Side-chain replacements in a minibinder for peptidyl-tRNA hydrolase

The binder covers a mostly helical surface of peptidyl-tRNA hydrolase, where leucine, isoleucine, alanine and proline lie alongside arginines and other polar residues.

The target sequence is: MVLVTRDDLKLSKGKLAAQCSHAAVHCAMKAKKKAARLYERWNNLGARKIVLRADDEAHLRQLYAKALEGGLVCDLVKDAGHTEIPPGTVTVLGVGPAPRSAVDAITGDLKLL

The 63-residue starting binder is: MDWIALYRRLTPEERRAMWALLGVDPAEAEEFSDADAEQVIRVFEVGYPEALERFLRWYRENR

Predicted complex (target, then binder):
Amino acid sequence: MVLVTRDDLKLSKGKLAAQCSHAAVHCAMKAKKKAARLYERWNNLGARKIVLRADDEAHLRQLYAKALEGGLVCDLVKDAGHTEIPPGTVTVLGVGPAPRSAVDAITGDLKLL
Amino acid sequence: MDWIALYRRLTPEERRAMWALLGVDPAEAEEFSDADAEQVIRVFEVGYPEALERFLRWYRENR
């Protein structure tokens, strides 16, 4: 599972962690329903998560569109407007769990957070 | 091009060559179900079609 953050947002550590956690929970729940074998394999191997950096919202939306077109489990997290940033702000893209090579074909050029 | 139909016709050796040309780890590829392989191919078609075209060129030259 890959979690893609925005470099142009200056979220606090706590807010970023919460947004990444939302993405991870949503992707895991989707995979358990739609791709149970991929979910179980990923979860049984330690539920590995890698956090990557994208430039901005447009970059996240481009990656999201590719993940959807490729049939990957994914989720685009929007902030509910509780703190720090406007309601509906896109914050994190989750991709997977899925075969590592499939995720890498979408996100493989991105830098680690 | 129907990359899934092509994949289904490949020998085990040709599949290994395809995964190598796509940069897929051999250990990962050995664990693929048919559904895994098809999902990986579909994502490469969307995200990195040049890698699939390189494999097709190799396949035609090595038949």

Every structure here is computed, and every statement about binding is a prediction drawn from a modelled interface, not a measurement.

At the start, the binder's fourth helix supplies most of the contacting residues, including Asp36, Gln39, Val40, Val43 and Val46. Glu28 in the third helix and residues in the neighbouring loops also reach the target. All replacements are in the binder, and each design is built from and compared with the best design so far.

What does p.Gln39Tyr/p.Gly47Arg do in the fourth helix? The modelled interface is about as good as before, so the starting design stays. Tyr39 gives up glutamine's hydrogen bond to the backbone of target Gly71 and rests against target Ala35, Leu38, Leu72 and Pro99. Where glycine hardly made contact, Arg47 bonds to the backbone of target Ala105 and pairs with Asp109, but it also nears the positive Lys66, which binder Val46 no longer touches. Gains and losses may cancel.

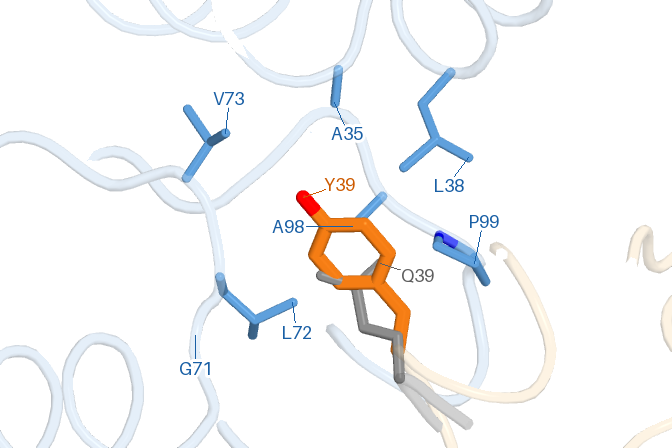
The p.Gln39Tyr replacement near target Leu38, Leu72 and Pro99, with the old side chain gray, the new one orange and target residues blue. Dashes in these pictures mark polar contacts in a single prediction; the text follows the consensus of the predictions, so the two can differ.

How does p.Val43Asn/p.Val46Ser fare? It is computed to be unfavorable and is dropped. Binder Val43 sits against target Gly70, Leu72, Ala102 and Ile106, and Val46 against target Lys66 and Glu69. The variant cannot be placed reliably. Polar side chains probably replace this packing poorly, though neither replacement can be singled out.

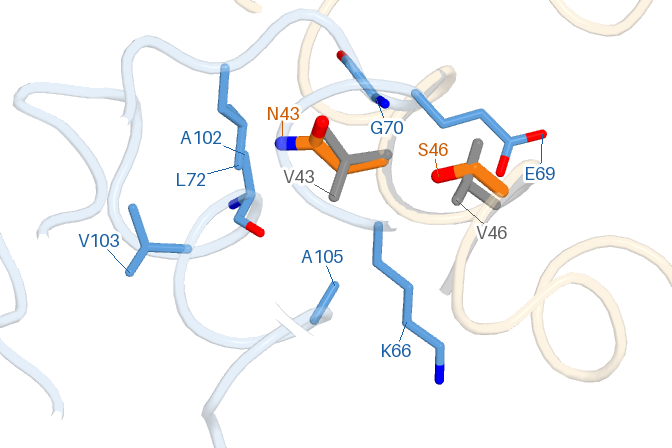
The p.Val43Asn/p.Val46Ser variant laid onto the earlier pose, near target Lys66, Glu69, Leu72 and Ala102.

What follows from p.Ala35Glu, early in the fourth helix? This design is more likely to bind, by the model, and becomes the best design so far. Neither alanine nor glutamate holds a steady contact with the target here, so the contacts leave the gain unexplained.

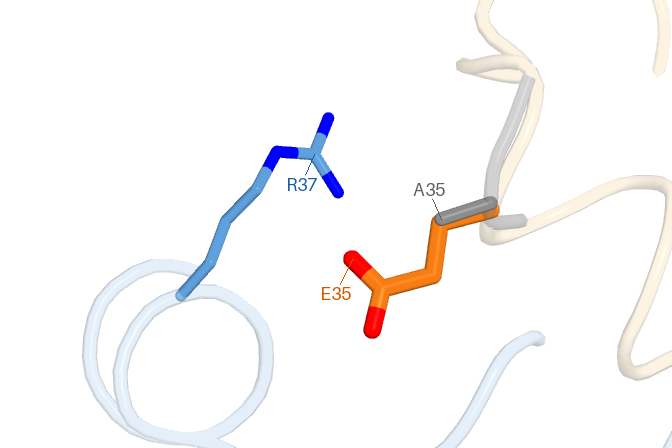
The p.Ala35Glu replacement, shown with target Arg37.

What is the effect of p.Val43Leu/p.Pro49Arg? The modelled interface deteriorates sharply, and neither replacement is kept. No dependable bound arrangement emerges. Leucine may be too long for the site that Val43 fills among target Leu72, Ala102 and Ile106. Binder Pro49 has no lasting target contact, but replacing it could alter the start of the fifth helix.

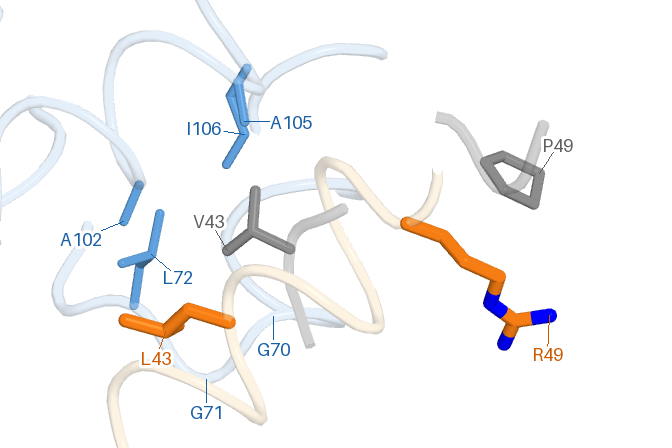
The p.Val43Leu/p.Pro49Arg pair, with target Gly70, Leu72, Ala102 and Ile106.

How does the third helix respond to p.Glu28Asp? The replacement is computed to be strongly unfavorable, so Glu28 stays. This glutamate hydrogen-bonds to the backbone of target Arg100 and Ser101 and to the serine side chain, and forms a salt bridge with the arginine. With aspartate, the binder's placement becomes uncertain. The charge is the same but the side chain is one methylene shorter, which suggests that these bonds depend on reach.

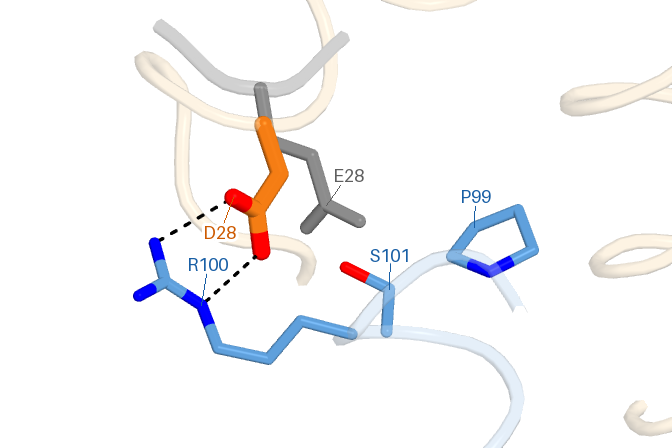
The p.Glu28Asp replacement beside target Pro99, Arg100 and Ser101.

What happens with p.Val43Leu/p.Val46Arg? The design is far less likely to bind, by the model, and is set aside. Its contacts cannot be assigned with confidence. Arg46 would put a positive charge where valine lay against target Lys66. Both designs carrying Leu43 fare badly, which casts suspicion on it, although neither tests it alone.

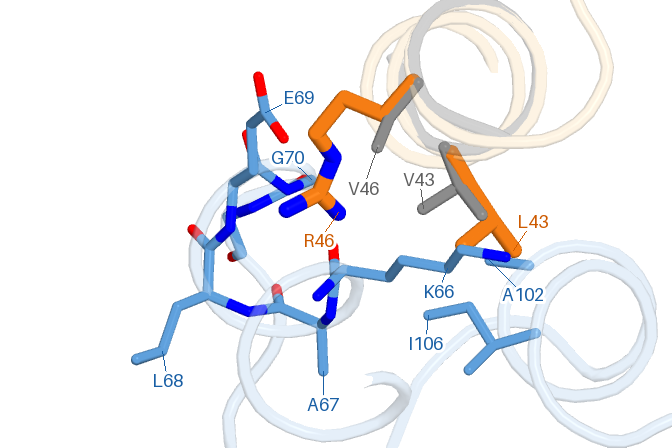
The p.Val43Leu/p.Val46Arg variant laid onto the earlier pose, near target Lys66, Glu69, Ala102 and Ile106.

How does p.Phe32Arg/p.Val46Ala compare? The modelled interface deteriorates greatly, leaving no trustworthy pose, and the pair is discarded. Alanine would offer target Lys66 and Glu69 less surface than valine does. Binder Phe32, in a loop, only grazes target Pro99, but arginine there might disturb the binder's own packing or be repelled by the target's arginines.

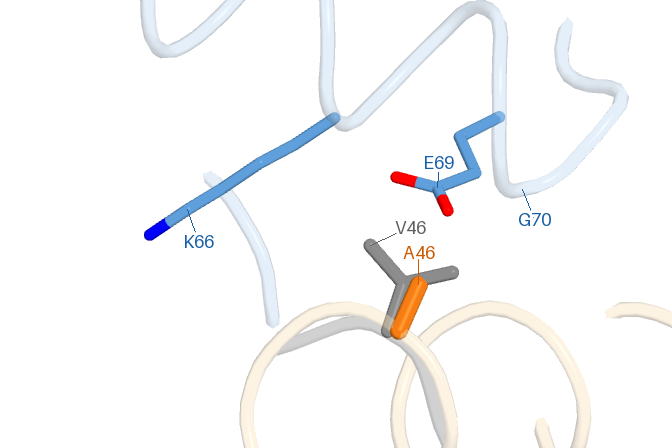
The p.Val46Ala replacement laid onto the earlier pose, with target Lys66, Glu69 and Gly70.

What comes of p.Gln39Trp/p.Val40Thr? The pair is computed to be highly unfavorable and is not kept. Beforehand, Gln39 touches target Leu72, and Val40 lies on target Pro99 and Ser101; afterwards, the model cannot settle on a complex. Tryptophan may be too bulky, or threonine may bury a hydroxyl without a partner. The earlier tolerance of Tyr39 argues against blaming aromatic rings in general.

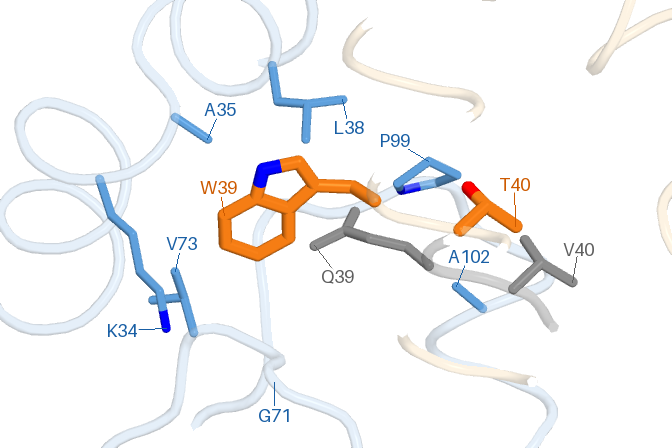
The p.Gln39Trp/p.Val40Thr pair, with target Leu38, Gly71, Pro99 and Ala102.

What does p.Ser33Asp/p.Gly47Ala do? The modelled interface improves greatly, and both replacements join Glu35 in the best design so far. In the binder's loop, serine's hydrogen bond to target Arg37 becomes a salt bridge with added packing. Ala47 rests on target Ala105, where glycine had no steady contact, and alanine also generally stabilizes a helix better. Either replacement, or both, could account for the gain.

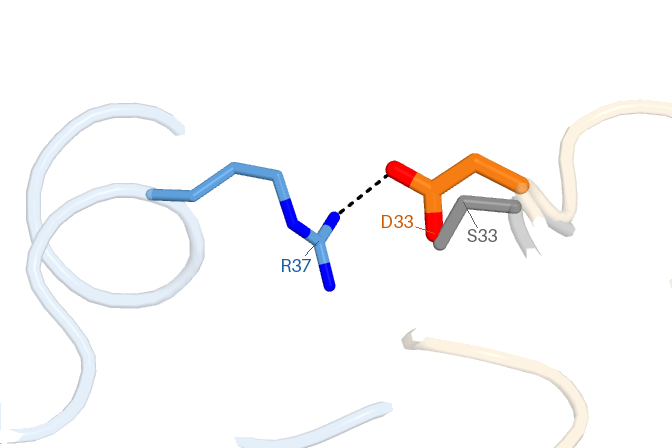
The p.Ser33Asp replacement beside target Arg37.

How does p.Glu28His/p.Asp36Tyr turn out? By the model, it is much less likely to bind, and both acids are retained. Glu28 bonds to target Arg100 and Ser101, while Asp36 forms salt bridges with target Arg37 and Arg41 and touches Pro99. The variant's position is unresolved, but two largely uncharged rings are unlikely to reproduce those carboxylate interactions.

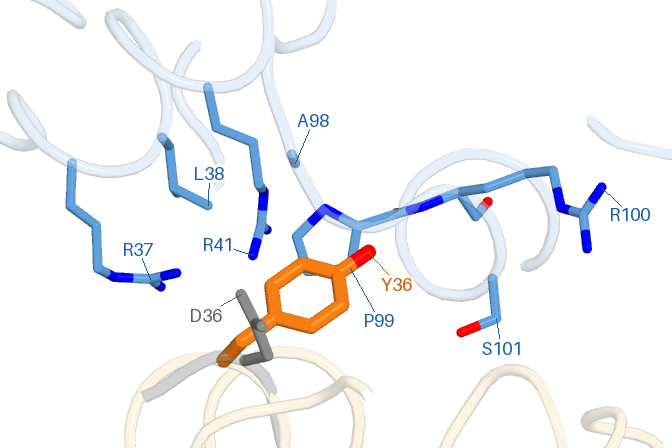
The p.Asp36Tyr replacement laid onto the earlier pose, near target Arg37, Arg41 and Pro99.

What about p.Glu28Pro/p.Asp33Glu? It is computed to be very unfavorable and is rejected. Glu33 keeps the salt bridge to target Arg37, but Pro28 loses the bonds to target Arg100 and Ser101, and binder Asp25 loses its own bridge to Arg100. New contacts from binder Glu31 to target Arg41 and binder Val40 to target Ala102 do not compensate. Proline, which can also distort a helix, is the likelier cause.

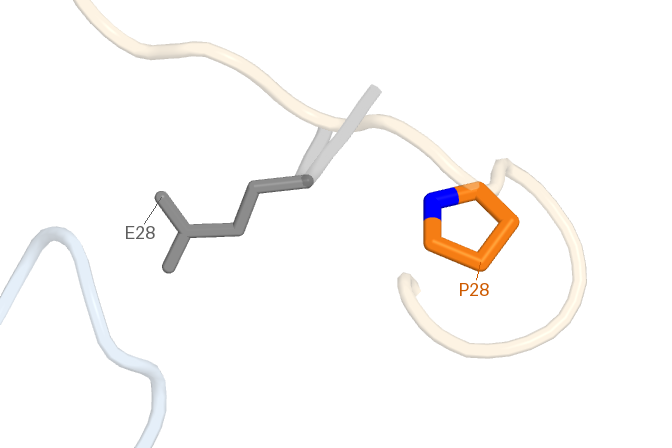
The p.Glu28Pro replacement, with the old binder laid onto the new pose.

What results from p.Glu35Gly? The design is about equally likely to bind, by the model, and Glu35 stays. In the best design so far, this glutamate now forms a salt bridge with target Arg37, which glycine only brushes. The bridge seems dispensable, perhaps because binder Asp33 and Asp36 already engage that arginine.

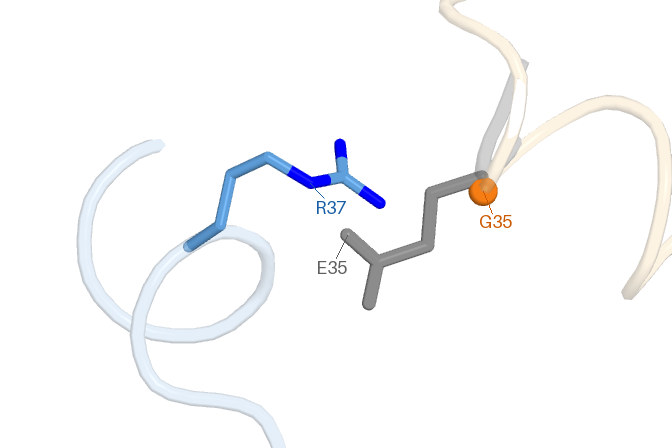
The p.Glu35Gly replacement beside target Arg37.

And p.Glu35Tyr, at the same position? It is computed to be roughly neutral and is not adopted. Tyrosine trades the salt bridge for packing against the target's Ala35 and Leu38, while binder Phe32 settles onto target Pro99. Since glycine does about as well, this position appears permissive in the present background.

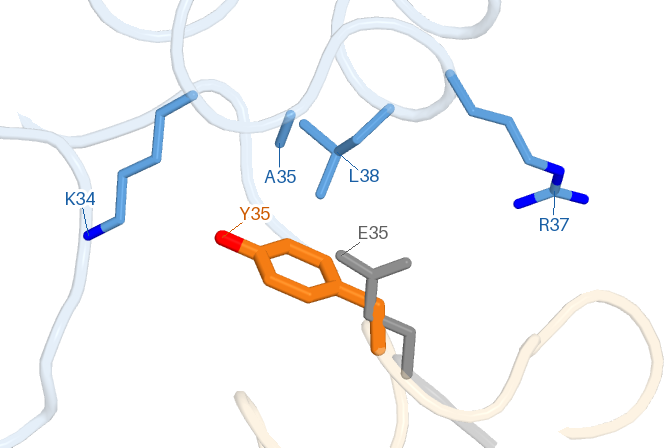
The p.Glu35Tyr replacement, with target Lys34, Ala35, Arg37 and Leu38.

How does p.Val46Leu fare? The modelled interface deteriorates, so valine remains. Leucine still touches target Glu69 but loses Lys66, and a new contact between binder Phe44 and target Ser101 does not make up for it. Both side chains are nonpolar, so valine's compact shape probably suits this spot better.

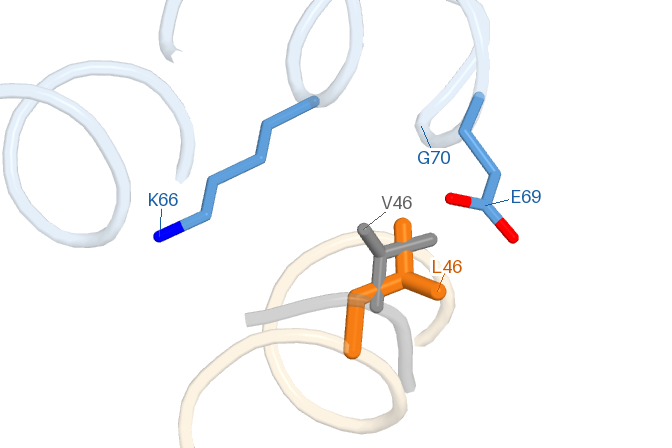
The p.Val46Leu replacement near target Lys66, Glu69 and Gly70.

What is the effect of p.Leu21His/p.Gln39Leu? The pair is computed to be favorable and is carried forward. Leu39 stays against target Leu72, without the hydrogen bond that Gln39 makes to the backbone of target Gly70 in the preceding best design. A nonpolar neighbour may suit Leu72 better. Binder position 21, in the second helix, has no consistent target contact before or after, though an indirect contribution cannot be excluded.

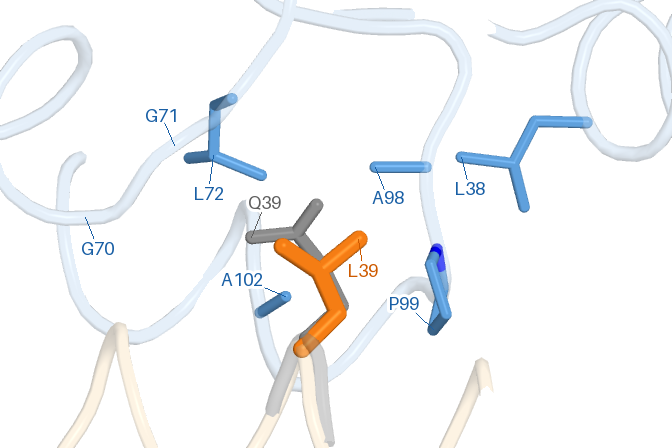
The p.Gln39Leu replacement among target Leu38, Gly70, Leu72 and Pro99.

What follows from p.Glu28Leu/p.Phe32Trp? The design is far less likely to bind, by the model, and is dropped. Trp32 lies against target Pro99 and Ser101, which phenylalanine scarcely reached. Leu28, however, only skims Ser101, and its side chain cannot hydrogen-bond to that residue or to target Arg100. The lost bonds probably outweigh the added packing.

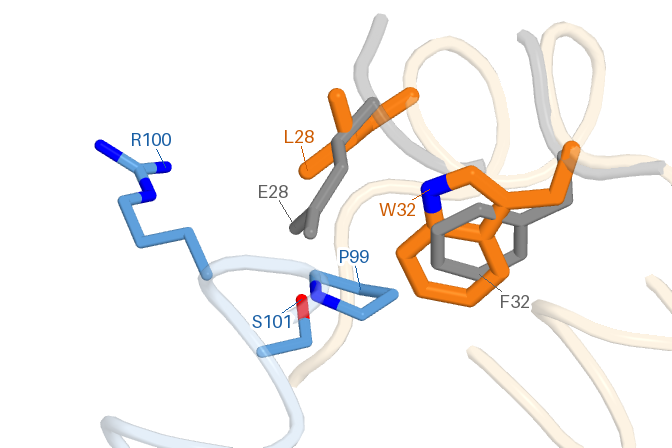
The p.Glu28Leu/p.Phe32Trp pair beside target Pro99, Arg100 and Ser101.

The best design overall carries p.Leu21His/p.Ser33Asp/p.Ala35Glu/p.Gln39Leu/p.Gly47Ala. Its interface is predicted with confidence, and by the model it is far more likely to bind than the starting design.

Its sequence is: MDWIALYRRLTPEERRAMWAHLGVDPAEAEEFDDEDAELVIRVFEVAYPEALERFLRWYRENR

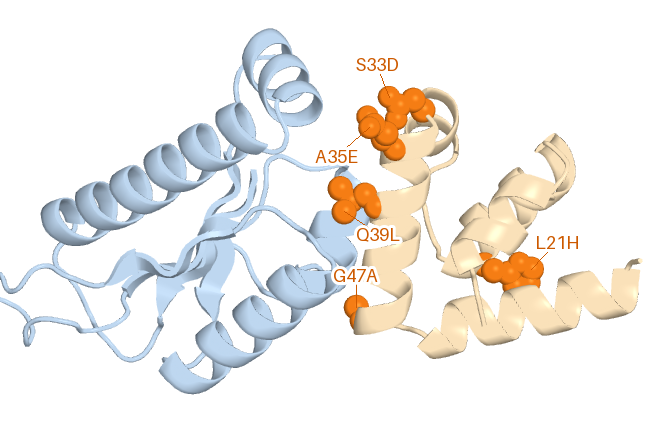
The whole final complex, with the target pale blue, the binder pale orange and side chains that differ from the start as orange spheres.

Against this target, the predictions favor acidic side chains beside a compact nonpolar helix face. Glutamate at binder position 28 bonds to target Arg100 and Ser101, and every design replacing it fares far worse, even with aspartate alone. Binder Asp25 pairs with target Arg100, Asp33 with target Arg37, and Asp36 with target Arg37 and Arg41. With those present, position 35 tolerates quite different residues.

Along the fourth helix, the predictions favor Leu39 on target Leu72, Val40 on target Pro99, Val43 among target Leu72, Ala102 and Ile106, Val46 on target Lys66 and Glu69, and Ala47 on target Ala105. They argue against leucine at binder position 46. Less certainly, because those replacements come in pairs, they also argue against polar residues in place of these valines, a longer side chain at position 43 and loss of the acid at position 36.